Design review of a nanobody against a Paracoccus LuxR family regulator

The starting design was a 113-residue nanobody set against a patch of helix, strand and loop on a LuxR family transcriptional regulator from Paracoccus. All structures and effects on binding were computed, not measured.

Target sequence: MLEQLIPNFREVQDYLYSVGSTGWILGLNVDFINAEHLLNRFPESWNKIYVEHNYIFRDPIVAWASSREGALRWSEVPIDDIGGLFEAARAYGLTYGAVLAKKVNGRRSFLTVARNDRELTDAELATLNVKFSSWLDILYNFATLTPGELDVLKAQRDGMSYKEAARALGISPATVKVRLERSKTKLGAASATNAVAIAMARHYFD

Starting design: DVQLQASGGGSVQAGGSLRLSCVASQNLSSSYVMGWYRQVPGSQRERVALIQDDLTSYAGSVEGRFTISRDNAKNSIYLQMNNLKPEDSAVYYCRANTNNIYWGQGTQVTVSS

Numbering runs sequentially along each chain, without an antibody scheme. In the binder's CDR2, L55 lay against target R68, P78 and I79, Q52 hydrogen-bonded to target W64, and L50 rested on target E76. From CDR3, R95 formed salt bridges with target E76 and D122. Each variant was compared with the reference, the best design up to that point.

The first substitution, S31G in CDR1, tended to leave predicted binding alone. Serine and glycine both only grazed target E69, so the hydroxyl probably contributed little. The starting design remained the reference.

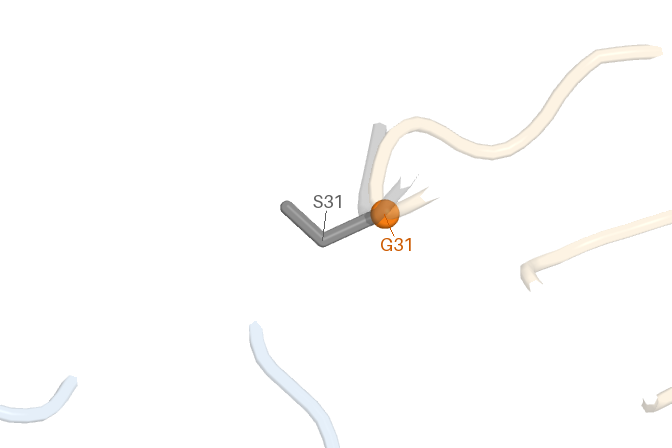
S31G, with no target residue near enough to draw; close-ups show old side chains in gray, new ones in orange and target residues in blue. Here and below, any dashes link polar atoms that lie close in one sampled model; the text follows the consensus of the predictions, so the two can differ.

L50R in CDR2 made the modelled binder far less sticky toward the target and was dropped. Leucine had packed against target E76, whereas the variant had no reliable pose. Arginine complements that glutamate in charge, but may have been too long for the space.

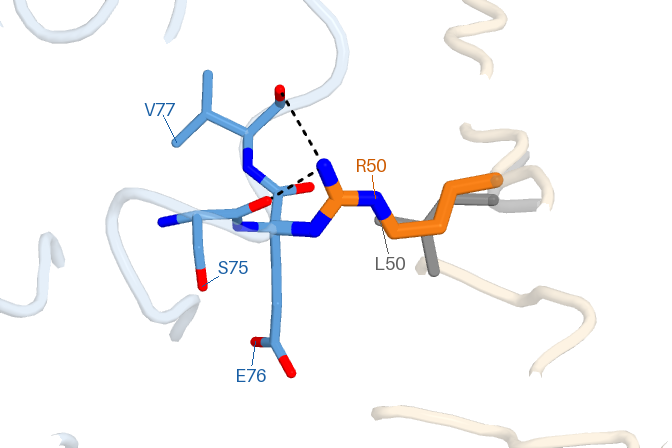
L50R with target S75, E76 and V77.

For N97Q in CDR3, expected binding was weaker than the reference's. Glutamine kept the hydrogen bond to the backbone of target A71 and added packing on G70 and A71. However, binder R95 lost its salt bridge to target E76, which may have outweighed the gains. N97 stayed.

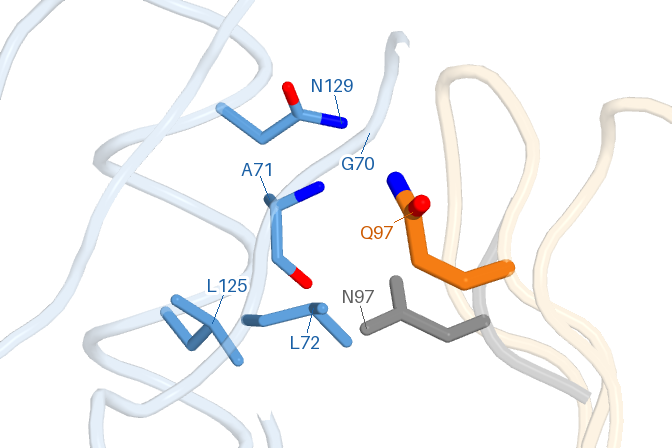
N97Q with target G70, A71, L72, L125 and N129.

With L55Y+N100D, predicted binding appeared greatly diminished, and neither substitution was kept. Binder L55 had nestled against target R68, P78 and I79, while N100 only brushed target A126. The variant could not be placed with confidence. Crowding by tyrosine was plausible, but the two effects could not be separated.

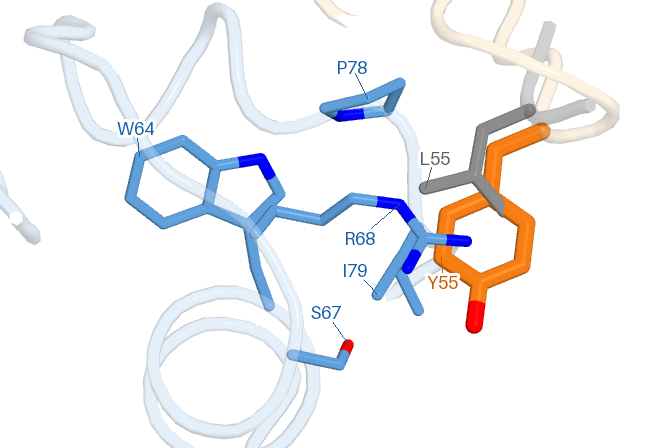
L55Y with target W64, S67, R68, P78 and I79.

When I101T was introduced into CDR3, predicted binding improved. Isoleucine had merely leaned on target D122, whereas threonine hydrogen-bonded to it. A hydroxyl probably suited the carboxylate better than a hydrocarbon did. Binder Q52 also traded a backbone hydrogen bond with target E69 for packing on P78. This variant became the reference.

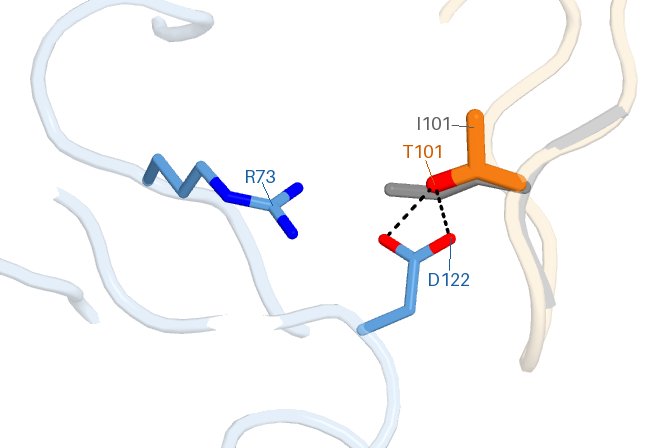
I101T with target R73 and D122, the old binder laid onto the new pose.

L55F+T101L sharply worsened predicted binding and was set aside. No dependable pose emerged. The pair put a ring where binder L55 had fitted against target R68, P78 and I79, and removed the hydroxyl that bonded to target D122. Either could have been responsible.

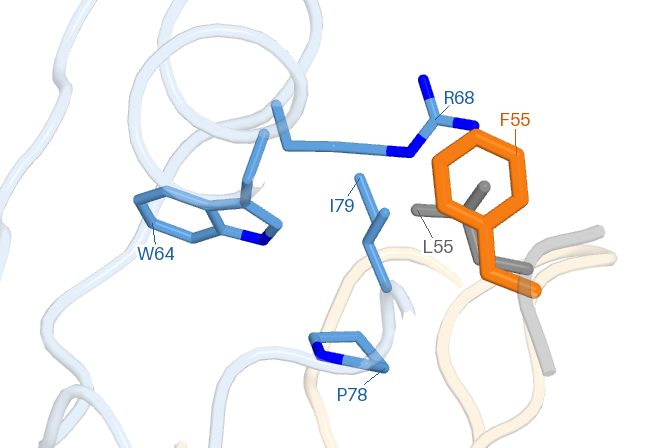
L55F with target W64, R68, P78 and I79.

Q52W in CDR2 left the modelled binder much less sticky, so Q52 stayed. Glutamine had hydrogen-bonded to target W64 and touched P78. The variant had no trustworthy pose, perhaps because a bulky indole could neither fit there nor replace the amide's bonding.

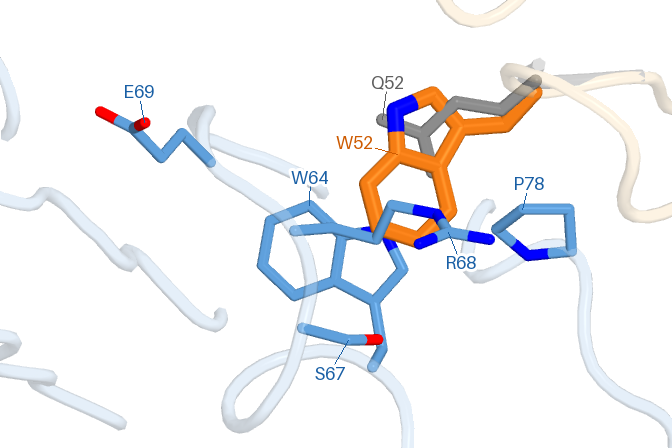
Q52W laid onto the earlier design's pose, with target W64, S67, R68, E69 and P78.

For L55R, expected binding fell far below the reference's, and leucine was retained. No convincing pose was found. Arginine would have brought a long, positive side chain beside target R68 and the nonpolar P78 and I79, a likely mismatch in both charge and shape.

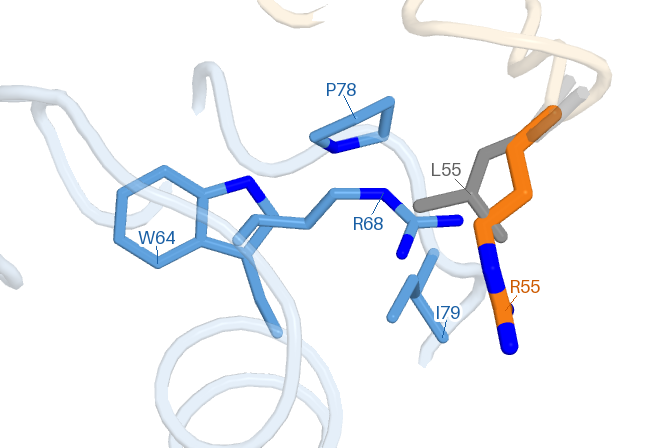
L55R with target W64, R68, P78 and I79.

With T98S in CDR3, predicted binding appeared enhanced. Threonine had no lasting target contact, and serine only skimmed target A71 and L125. Elsewhere, binder D53 gained a salt bridge to target R68, and binder N99 a hydrogen bond to target N129. The benefit may have been indirect, with the smaller residue letting the loop settle differently. S98 joined T101 in the reference.

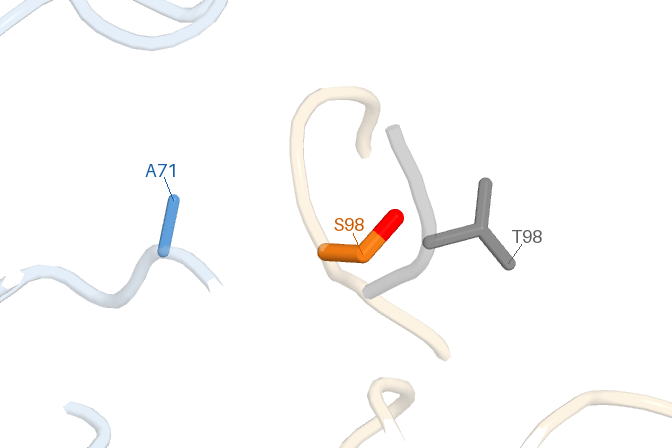
T98S with target A71.

Introducing N97R improved predicted binding, and it was carried forward. In this reference, asparagine hydrogen-bonded to target E76. Arginine packed against E76 and formed salt bridges with it and target D122. Pairing with those acids apparently outweighed the nearby positive charge of target R73 and the loss of binder N99's bond to target N129. Given the glutamine result, charge seemed to matter more than length.

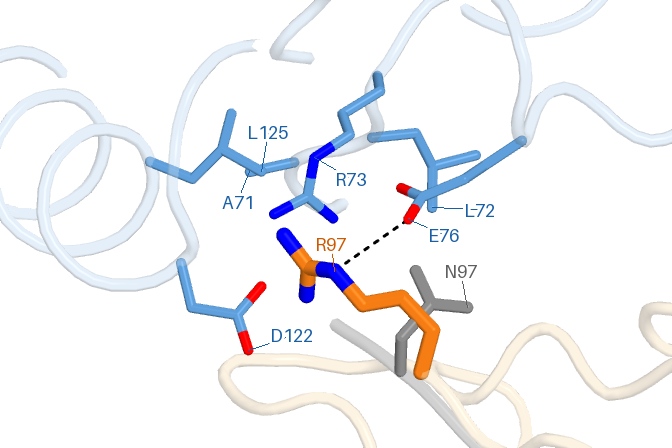
N97R with target A71, L72, R73, E76, D122 and L125.

T56S in CDR2 left predicted binding about the same and was not adopted. Both residues hydrogen-bonded to target P78 from backbone to backbone, which presumably made threonine's methyl group dispensable.

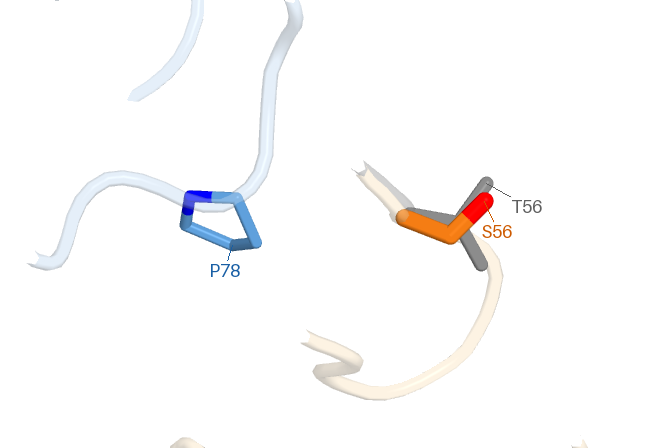
T56S with target P78.

Y58A in CDR2 made the modelled binder no more or less sticky. Alanine preserved the hydrogen bond from the binder's backbone to target D80, suggesting that the ring added little. The reference kept Y58.

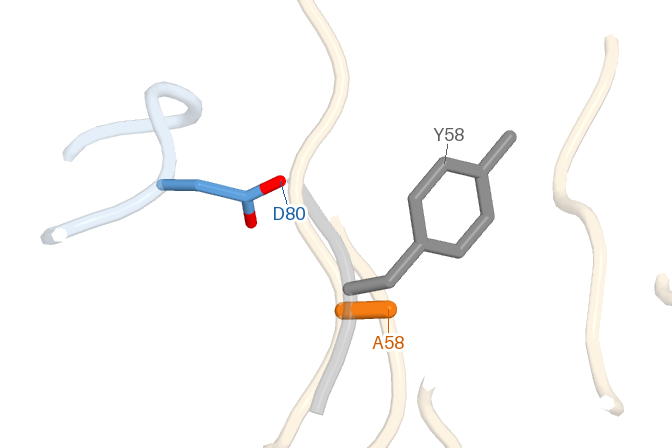
Y58A with target D80.

For R95M, expected binding was on par with the reference's, and R95 stayed. Arginine had formed a salt bridge with target E76 while sitting near the like-charged R73. Methionine made no sustained contact. Relief of repulsion may have offset the lost attraction, especially with binder R97 still paired to E76.

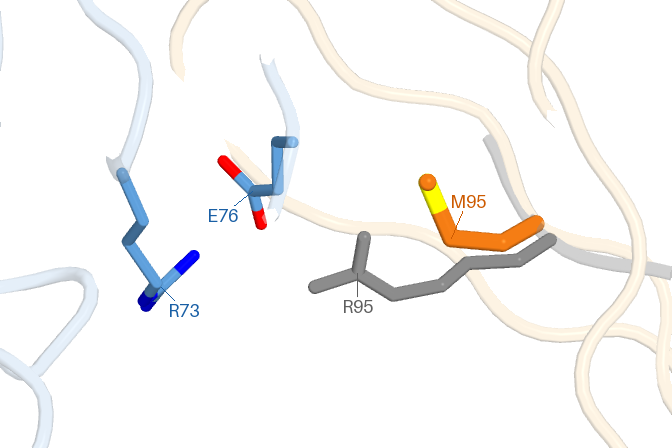
R95M with target R73 and E76.

With L55D, predicted binding appeared diminished, and the reference stood. Aspartate still touched target P78 and I79 and formed a salt bridge with target R68, but binder D54 lost its own bridge to R68. Binder T101 also lost its backbone bond to target D122. The new charge seemingly just displaced an existing pairing, while suiting the nonpolar surface less well than leucine.

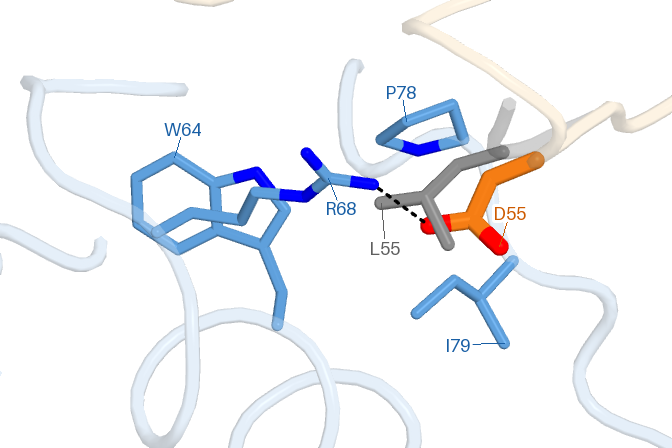
L55D with target W64, R68, P78 and I79.

Introducing L50Y greatly weakened predicted binding, so it was discarded. Tyrosine lay against target E76 and P78 just as leucine had, while binder Q52 shifted its packing from target P78 to R68. These contacts did not explain so large a loss, though together with L50R the result suggested limited room.

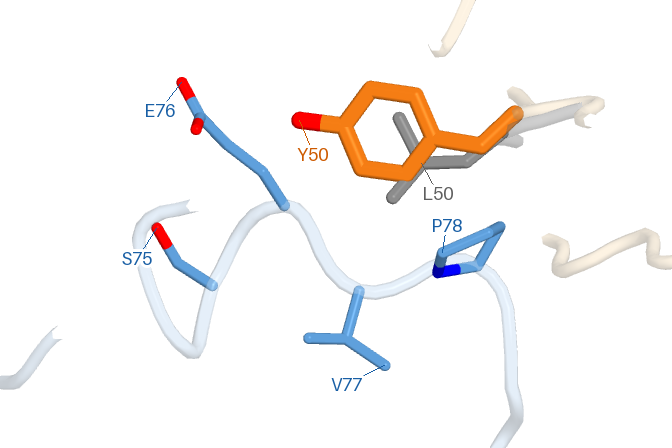
L50Y with target S75, E76, V77 and P78.

Y32N+T56N improved predicted binding and became the reference. Position 32 in CDR1 had no persistent target contact before or after. At position 56, the backbone bond to target P78 gave way to light contact with P78 and I79, and binder R97 lost its salt bridge to target D122. The contacts offered no clear reason for the gain, and neither substitution was tested alone.

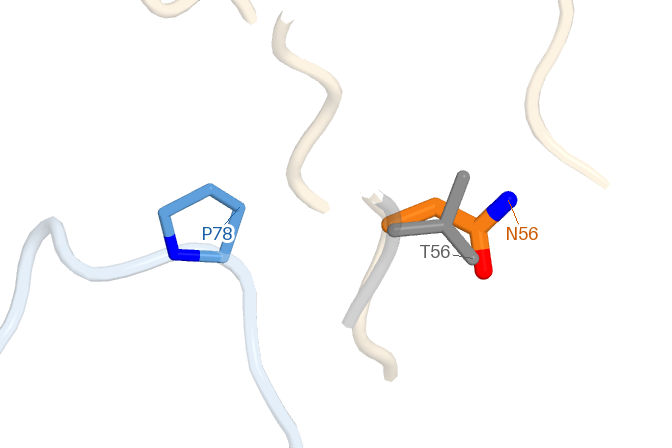
T56N with target P78.

The best design overall carried Y32N+T56N+N97R+T98S+I101T. Its modelled interface was confident, and its predicted binding was far better than the starting design's.

Final design: DVQLQASGGGSVQAGGSLRLSCVASQNLSSSNVMGWYRQVPGSQRERVALIQDDLNSYAGSVEGRFTISRDNAKNSIYLQMNNLKPEDSAVYYCRARSNNTYWGQGTQVTVSS

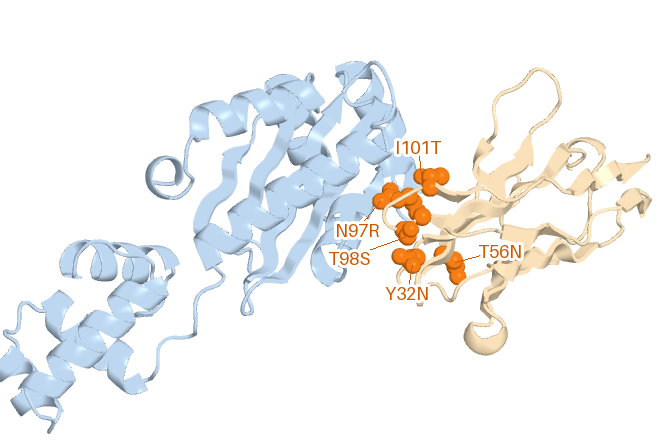
The whole final complex, with the target in pale blue, the binder in pale orange and side chains that differ from the start as orange spheres.

Against this target, the predictions favored a CDR2 fitted closely around target W64, R68, P78 and I79. That meant leucine at binder positions 50 and 55 and glutamine at 52 to bond with W64, with binder D54 pairing with R68 throughout the best designs. In CDR3, they favored arginine at 97 for target E76, a small serine at 98, and threonine's hydroxyl at 101 for target D122. Asparagines at 32 and 56 were supported only as a pair, while positions 31, 56, 58 and 95 tolerated the single substitutions tried. The predictions argued against larger side chains at 50 and 52, either charge at 55, and glutamine at 97. Aromatic residues at 55 were also suspect, though they were only tested alongside other substitutions.